Mutations in a minibinder against a MaoC family dehydratase N-terminal domain-containing protein

The target was a MaoC family dehydratase N-terminal domain-containing protein from Hyphomicrobiales.

Target sequence: MDSVAERYAEEQRSRYRGAVTERVEAGRVRDYLLALESDLTDPSEPVPPLFLLSLGRNRRPHLNRLPGGTVNASDEFEFFGDVFIGEDITVKTELRSVEKKAGSSRDLYLITAEKLYHNAAGELVARRINSILRWD

Starting binder, the first template: HKRRRIVRIRYLPPPPPGYRISGPFEDPDDPNAFAFVVRLPDGRRLRAIVKAGEPVTVPLPEDKSVTIDVEVIDEDQ

Predicted structure:
Amino acid sequence: MDSVAERYAEEQRSRYRGAVTERVEAGRVRDYLLALESDLTDPSEPVPPLFLLSLGRNRRPHLNRLPGGTVNASDEFEFFGDVFIGEDITVKTELRSVEKKAGSSRDLYLITAEKLYHNAAGELVARRINSILRWD
Amino acid sequence: HKRRRIVRIRYLPPPPPGYRISGPFEDPDDPNAFAFVVRLPDGRRLRAIVKAGEPVTVPLPEDKSVTIDVEVIDEDQ
């Protein structure tokens, strides 16, 4: 009836509901660049595209924790346009799929989620598709 | 038309249980190179720089490894 993958998928849907809008703040961009050992920000330049991935992160649902573990499988990022300090970015997250994989000693599940990043004009500026492998 | 950039990352095989990979992070000097940090279960961190098209194999304890493969596609429209 319930499988670990089905419960995990349900938890992921509750984690990734709705949209979160965040402003690209100069201080956050500066902190990102400092972590890359670059300490100068220039508001007239586009933010580094991968900075966007720090936006719109969901909280962990503590009440729905499932047993088992996860590991990274893949990430894909698409960048369609420049983003600058001061822009508002809306991040929408959706569970794309849960696929059972045959494992030799245990069941494995491939969990795929999608994030869409839109600017204030409603234009898609970035998209992320990530996959993890889960077992119980 | 706008340029579209795609960055694809695969972890092959996926890292063992208890490992975490942070990244990708930009390299300010090379738009086709990306930094990754592999965190081991004991708290150690291993750093890898991976250029698109040049996969990097990170050796791990117990004769394990993970290969990080980055592909970058730039499309004009």
């Amino acid at each position: 009836m319930d499988s670990v993958a089905e419960r995990y998928a349900e938890e992921q849907r509750s984690r990734y509901r709705g949209a979160v809008t965040e402003r690209v703040e100069a201080g956050r961009v500066r902190d990102y660049l400092l972590a890359l050992e670059s300490d100068l920000t220039d508001p007239s330049e586009p933010v580094p595209p991968l900075f966007l991935l720090s936006l719109g992160r969901n909280r962990r649902p503590h009440l729905n924790r499932l047993p088992g573990g996860t590991v990274n499988a893949s990430d894909e990022f698409e960048f369609f346009g420049d983003v600058f300090i001061g822009e508002d970015i809306t991040v929408k997250t959706e569970l794309r799929s849960v696929e059972k994989k045959a494992g030799s000693s245990r069941d494995l599940y491939l969990i795929t989620a999608e994030k869409l990043y839109h600017n204030a004009a409603g234009e898609l500026v970035a998209r992320r598709i990530n996959s993890i492998l889960r077992w119980d | 038309h706008k340029r579209r950039r795609i960055v694809r990352i695969r972890y092959l095989p996926p890292p063992p249980p208890g490992y975490r990979i942070s990244g990708p992070f930009e390299d300010p000097d090379d738009p086709n190179a990306f930094a990754f940090v592999v965190r081991l279960p004991d708290g150690r961190r291993l750093r890898a720089i991976v250029k698109a098209g040049e996969p990097v194999t990170v050796p791990l304890p117990e004769d394990k490894s993970v290969t990080i493969d980055v592909e970058v596609i730039d499309e004009d429209q």

All structures and changes in binding described here came from computation, not measurement.

Mutant 1. Once valine in place of Arg8 and methionine in place of Glu26 were in the binder, predicted affinity was far lower, and the template was kept. Arg8, on the binder's first strand, had formed a salt bridge with target Glu76. Glu26, in a loop, had hydrogen-bonded to target Tyr32 and the backbone of Leu50. Neither replacement could supply that polar chemistry, and the complex could not be modelled reliably.

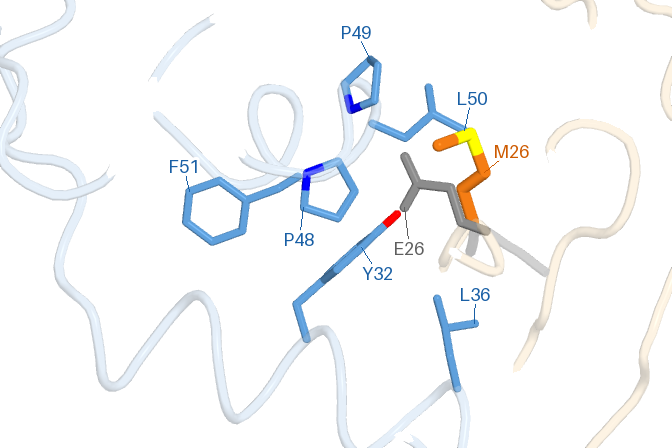
Methionine in place of binder Glu26 near target Tyr32, Pro48 and Leu50, with the old side chain gray, the new one orange and target residues blue. Each close-up shows one of several predicted models, with close polar atoms joined by dashes; the text counts only contacts that most of the models share.

Mutant 2. Our model estimated that glutamine in place of Arg5, with valine in place of Arg20, diminished binding. Gln5 preserved the backbone hydrogen bond to target Phe79, and binder loop position 20 had no lasting contact with the target in either form. The contacts did not explain the loss, and neither mutation was retained.

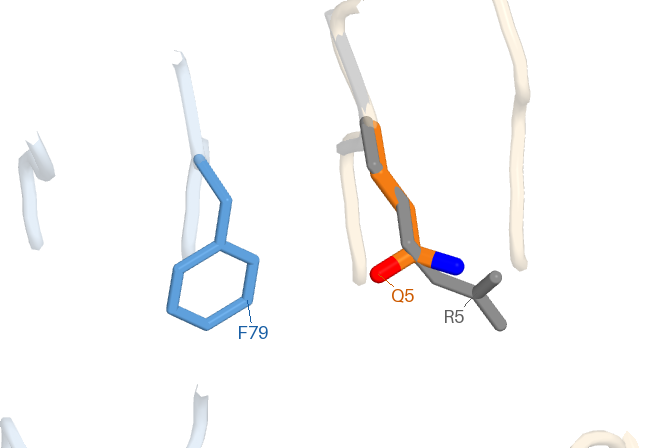
Glutamine in place of binder Arg5, with target Phe79.

Mutant 3. With arginine in place of Lys2 and valine in place of Pro14, the binder was predicted to hold the target about as before. Lys2 had only grazed target Phe80, whereas Arg2 lay against it and hydrogen-bonded to the backbones of target Phe80 and Leu124. Val14 kept the proline's contact with target Leu133 and added Val71 and Ala73. The extra contacts brought no evident benefit, so the template stood.

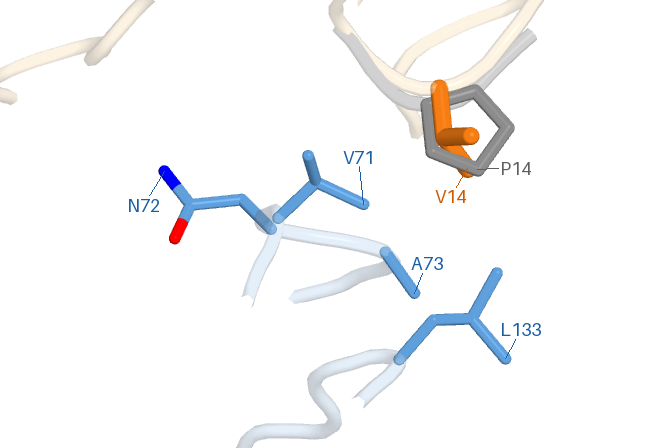
Valine in place of binder Pro14, with target Val71, Asn72, Ala73 and Leu133.

Mutant 4. Once leucine in place of Arg4 and arginine in place of Ile6 were introduced, the modelled interaction persisted essentially unaltered. Leu4 still rested on target Phe80 but could not form the salt bridge to Glu78. Arg6 took over that bridge while losing the isoleucine's packing on target Glu76. The positive charge had moved along the binder strand, and the mutations may have offset each other. They were not adopted.

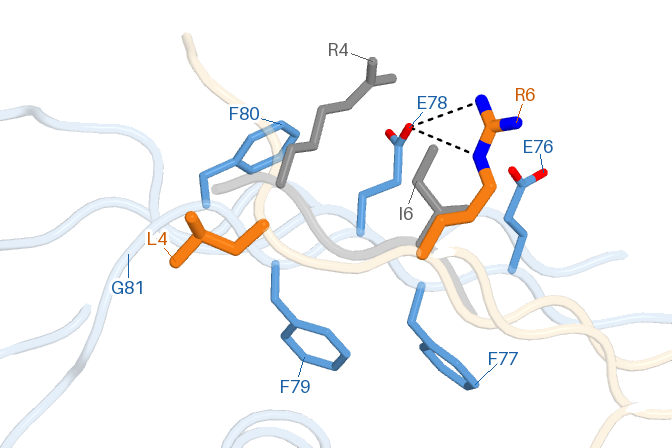
Leucine in place of binder Arg4 and arginine in place of Ile6, along target Glu76 to Gly81.

Mutant 5. Relative to the template, the effect of leucine in place of Ile9 and tyrosine in place of Pro24 was to reduce predicted binding sharply. Leu9 reproduced the isoleucine's contacts with target Asp75 and Phe77. Pro24 had nestled against target Leu50 and Phe77; Tyr24 left Leu50 and reached Leu53, Asp75 and Tyr32. Meanwhile, binder Glu26 lost its hydrogen bonds, and binder Tyr11 its backbone bond to target Ala73. The larger ring may have displaced the loop. The mutant was discarded.

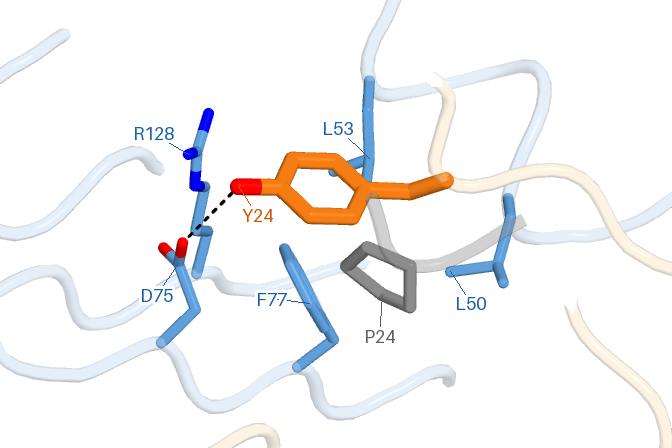
Tyrosine in place of binder Pro24, with target Leu50, Leu53, Asp75, Phe77 and Arg128.

Mutant 6. Once the binder carried phenylalanine in place of Tyr11 and leucine in place of Glu26, computed affinity was much lower, and the template remained. Tyr11 had packed on target Asn72 and Ala73 and bonded through its backbone, roles that phenylalanine could in principle fill. Leucine, however, could not accept the hydrogen bonds that Glu26 had received from target Tyr32 and Leu50. This seemed the likelier cause, although no dependable bound structure emerged.

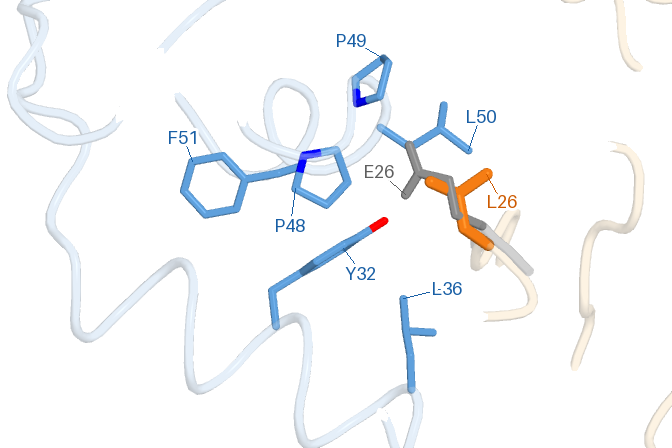
Leucine in place of binder Glu26, with target Tyr32, Leu36 and Pro48 to Phe51.

Mutant 7. Our model estimated that phenylalanine in place of Arg5, together with leucine in place of Pro14, weakened binding. Phe5 kept the backbone bond to target Phe79 and added packing on that residue and Pro49. Leu14 touched target Ala73 as well as Leu133. However, binder Tyr11 lost its backbone bond to Ala73, and this frayed strand pairing may have outweighed the new nonpolar contact. Both mutations were dropped.

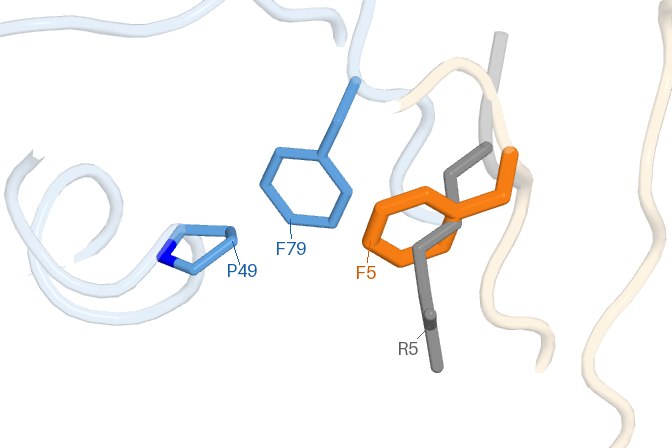
Phenylalanine in place of binder Arg5, with target Pro49 and Phe79.

Mutant 8. With tyrosine in place of Lys2 and leucine in place of Phe34, the binder was expected to bind more loosely. Tyr2 lost the lysine's faint contact with target Phe80. Phe34, on the binder's second strand, had covered target Leu50, which the smaller leucine scarcely reached. Poorer burial of that hydrophobic residue was a plausible cause, and the template was unchanged.

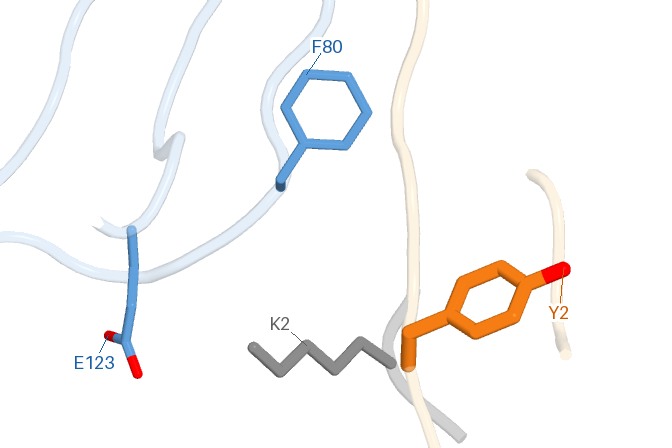
Tyrosine in place of binder Lys2, with target Phe80 and Glu123.

Mutant 9. Once glutamate in place of Lys2 and valine in place of Arg20 were introduced, the predicted interaction stayed much the same. Neither new residue engaged the target consistently, and even charge reversal at position 2 was tolerated. By inference, the losses in mutants 2 and 8 owed more to binder positions 5 and 34, respectively. The template was kept.

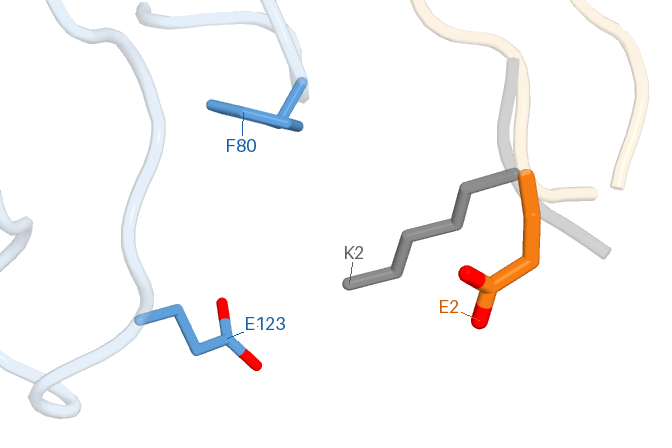
Glutamate in place of binder Lys2, with target Phe80 and Glu123.

Mutant 10. What tyrosine in place of Arg3 and glycine in place of Glu26 did to modelled binding was reduce it. Like the arginine, Tyr3 only skimmed the target around Phe79 and Phe80. Gly26 gave up the hydrogen bonds to target Tyr32 and Leu50 and the packing on Pro48, which probably accounted for the decline. The mutant was rejected, though its loss was smaller than in those with a bulky nonpolar residue at position 26.

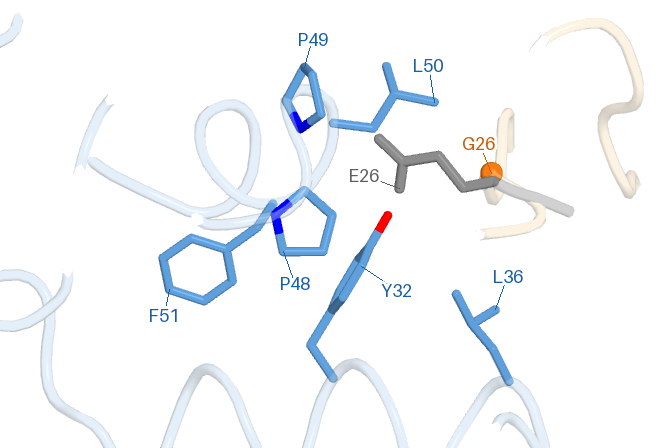
Glycine in place of binder Glu26, with target Tyr32, Leu36 and Pro48 to Phe51.

Mutant 11. Once phenylalanine in place of Ile9 and leucine in place of Pro15 were in the sequence, predicted affinity was far lower. Ile9 had paired with the backbone of target Asp75 and packed on Phe77, while Pro15 had rested on target Val71. No trustworthy complex was obtained, so crowding by the ring could not be distinguished from loosening of the binder's proline-rich loop. Neither mutation was kept.

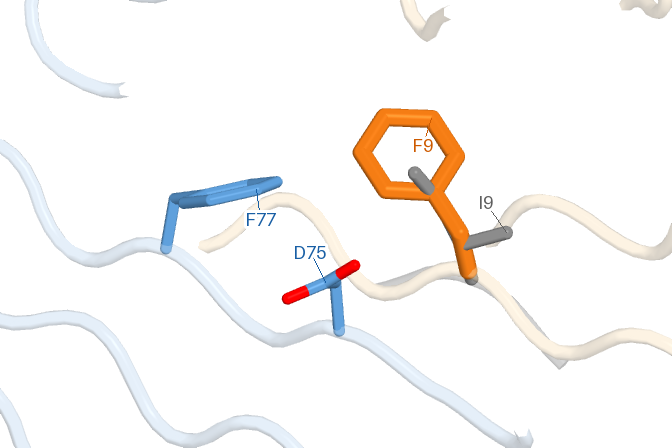
Phenylalanine in place of binder Ile9, with target Asp75 and Phe77.

Mutant 12. Our model estimated that methionine in place of Arg5, with tryptophan in place of Pro24, greatly diminished binding, and the template stood. The binder could not be placed on the target with confidence. Methionine could in principle have kept the backbone bond to target Phe79, but tryptophan was probably too large for the proline's niche against target Leu50 and Phe77, echoing mutant 5.

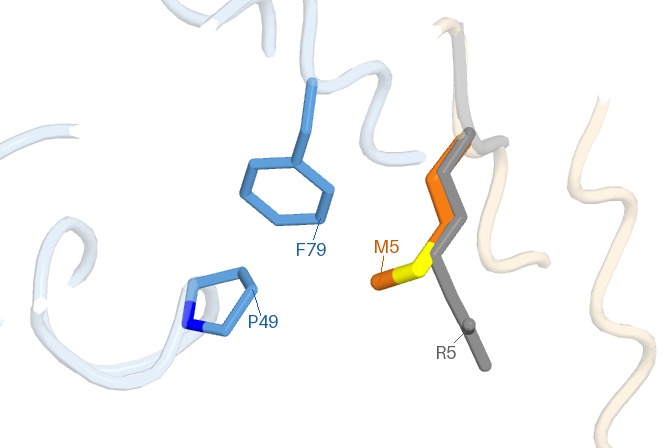
Methionine in place of binder Arg5, with target Pro49 and Phe79.

Mutant 13. With aspartate in place of Arg8 and leucine in place of Glu26, the binder was predicted to bind far more loosely. Asp8 put a negative charge where arginine had paired with target Glu76, and Leu26 again removed the acceptor for target Tyr32 and the Leu50 backbone. Either could have been damaging, and no credible bound arrangement was found. The mutant was set aside.

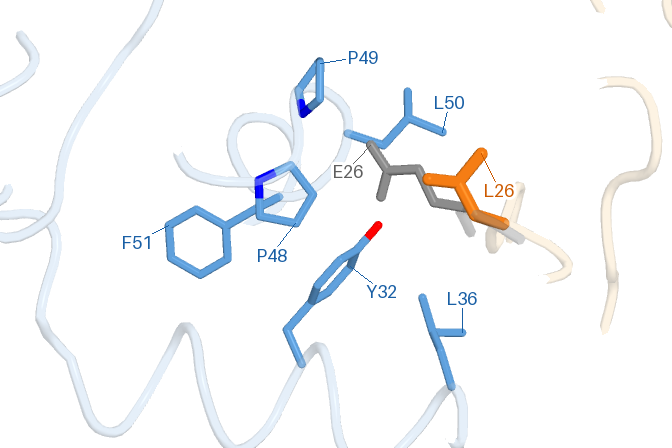
Leucine in place of binder Glu26, near target Tyr32, Pro48 and Leu50.

Mutant 14. Once asparagine in place of Arg4 and glutamine in place of Arg5 were introduced, the computed interaction weakened greatly, so the template remained. Asn4 still touched target Phe80, and Gln5 still bonded to the Phe79 backbone, but the salt bridge to target Glu78 was gone. Unlike in mutant 4, no new arginine replaced it, suggesting that this acidic edge favored a positive partner.

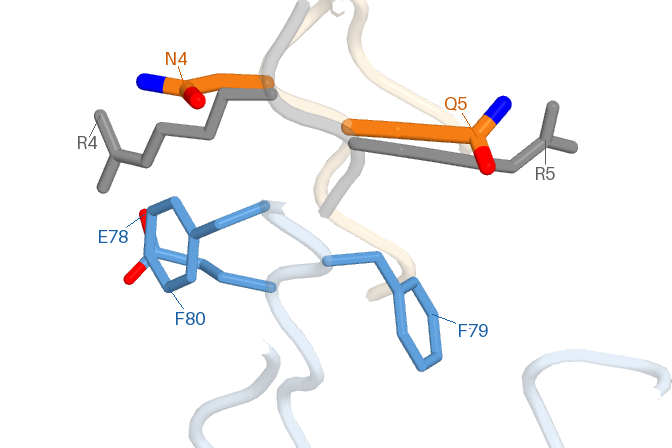
Asparagine in place of binder Arg4 and glutamine in place of Arg5, with target Glu78, Phe79 and Phe80.

Mutant 15. The predicted effect of leucine in place of Arg20 and tyrosine in place of Pro24 was to reduce binding severely. Position 20 stayed clear of the target. Tyr24 again abandoned target Leu50 for Leu53 and Asp75, and binder Glu26 again lost its hydrogen bonds, along with its packing on target Pro48. A new salt bridge from binder Arg47 to target Glu37 did not compensate. The recurrence implicated the tyrosine, and the mutant was discarded.

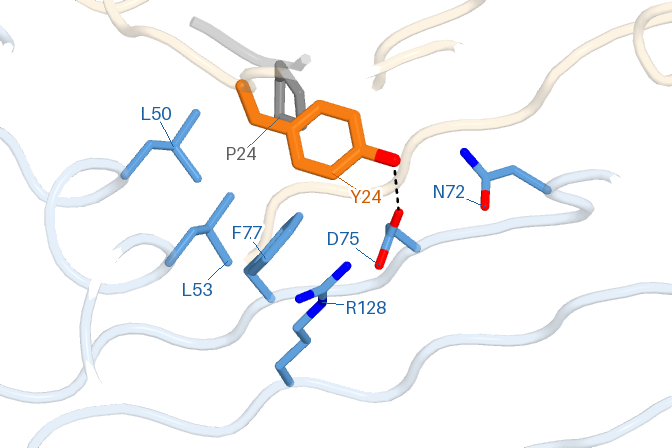
Tyrosine in place of binder Pro24, with target Leu50, Leu53, Asn72, Asp75, Phe77 and Arg128.

Mutant 16. Once aspartate in place of Val7 and leucine in place of Phe34 were present, expected affinity was much lower. Asp7 kept the backbone bond to target Phe77 but pressed a charge against its aromatic ring, where valine had offered a nonpolar surface. Leu34 again only brushed target Leu50, and binder Arg4 slipped off target Phe80. The loss exceeded that of mutant 8, suggesting an added penalty from the aspartate. The template was kept.

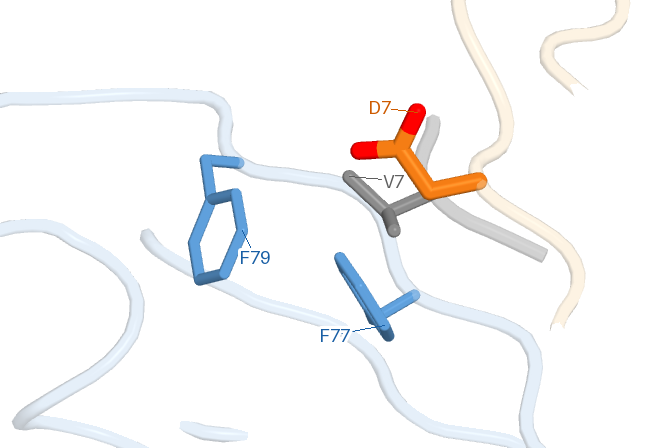
Aspartate in place of binder Val7, with target Phe77 and Phe79.

Mutant 17. Our model estimated that phenylalanine in place of Tyr11, with aspartate in place of Glu26, boosted binding, and this mutant became the template. Phe11 reproduced the tyrosine's contacts with target Asn72 and Ala73. Asp26 preserved the glutamate's hydrogen bonds and packing, while also lying against target Tyr32 and bonding to it through the binder backbone. The shorter acid probably drew the loop closer. Since mutant 6 also carried Phe11, the contrast between them pointed to position 26.

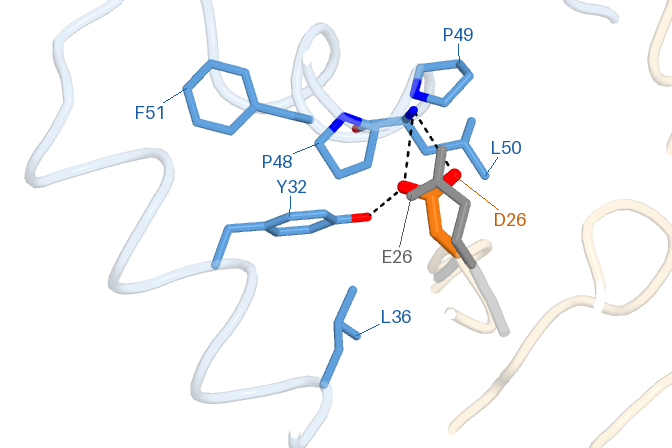
Aspartate in place of binder Glu26, with target Tyr32, Leu36 and Pro48 to Phe51.

Mutant 18. With tyrosine in place of Phe11 and alanine in place of Gly23, the binder was predicted to bind more tightly than the new template, and both mutations were adopted. The restored tyrosine added packing on target Ser74 and a hydrogen bond to Asp75. Ala23 lightly touched target Leu53 and Arg128, where glycine had made no lasting contact, and may have stiffened the loop. Binder Phe25 gained packing on target Tyr32 and Leu36, while binder Ile9 and Pro24 lost contact with target Phe77 and Leu53, respectively. The mutations' separate contributions were unresolved.

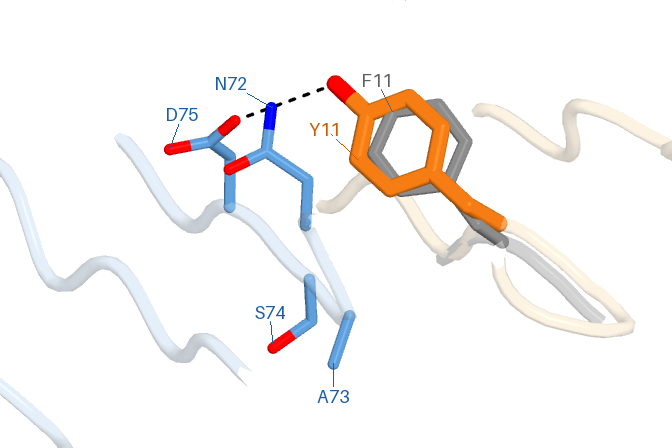
Tyrosine in place of binder Phe11, with target Asn72, Ala73, Ser74 and Asp75.

Mutant 18 was the best design overall. It had a confidently modelled interface and stronger predicted binding than the starting binder, from which it differed only by Ala23 and Asp26.

Final sequence: HKRRRIVRIRYLPPPPPGYRISAPFDDPDDPNAFAFVVRLPDGRRLRAIVKAGEPVTVPLPEDKSVTIDVEVIDEDQ

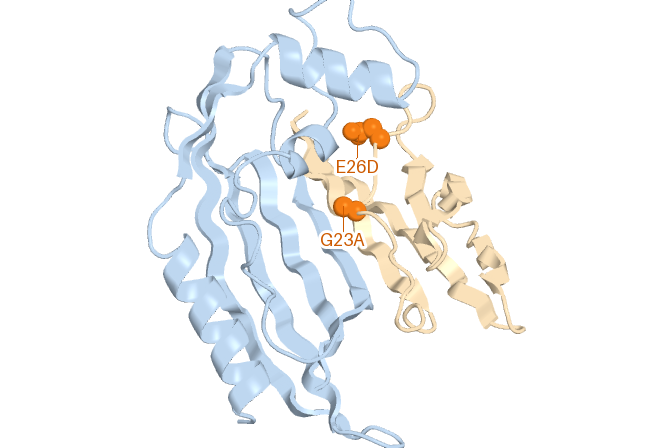
The final complex, with the target pale blue, the binder pale orange and side chains that differ from the start as orange spheres.

The predictions favored a binder strand paired through its backbone, at positions 5, 7, 9 and 11, with target Phe79, Phe77, Asp75 and Ala73. Along it, they favored positive side chains facing target Glu78 and Glu76, nonpolar Val7 against Phe77, and an aromatic residue at position 11. Every mutant lacking Arg5 or Ile9 fared worse, though always with a second mutation present. Binder Pro14, Pro15 and Pro17 covered target Leu133, Val71 and Trp135.

At the target's helical patch, the predictions favored an acid at binder position 26, best of all aspartate, to bond with target Tyr32 and the Leu50 backbone. Compact Pro24 and aromatic Phe34 suited target Leu50, while Phe25 covered Tyr32 and Leu36. Binder positions 2 and 20 appeared permissive. The predictions disfavored nonpolar residues or glycine at position 26, large rings at 24, leucine at 34, aspartate at 7 or 8, and leaving target Glu78 without a positive partner.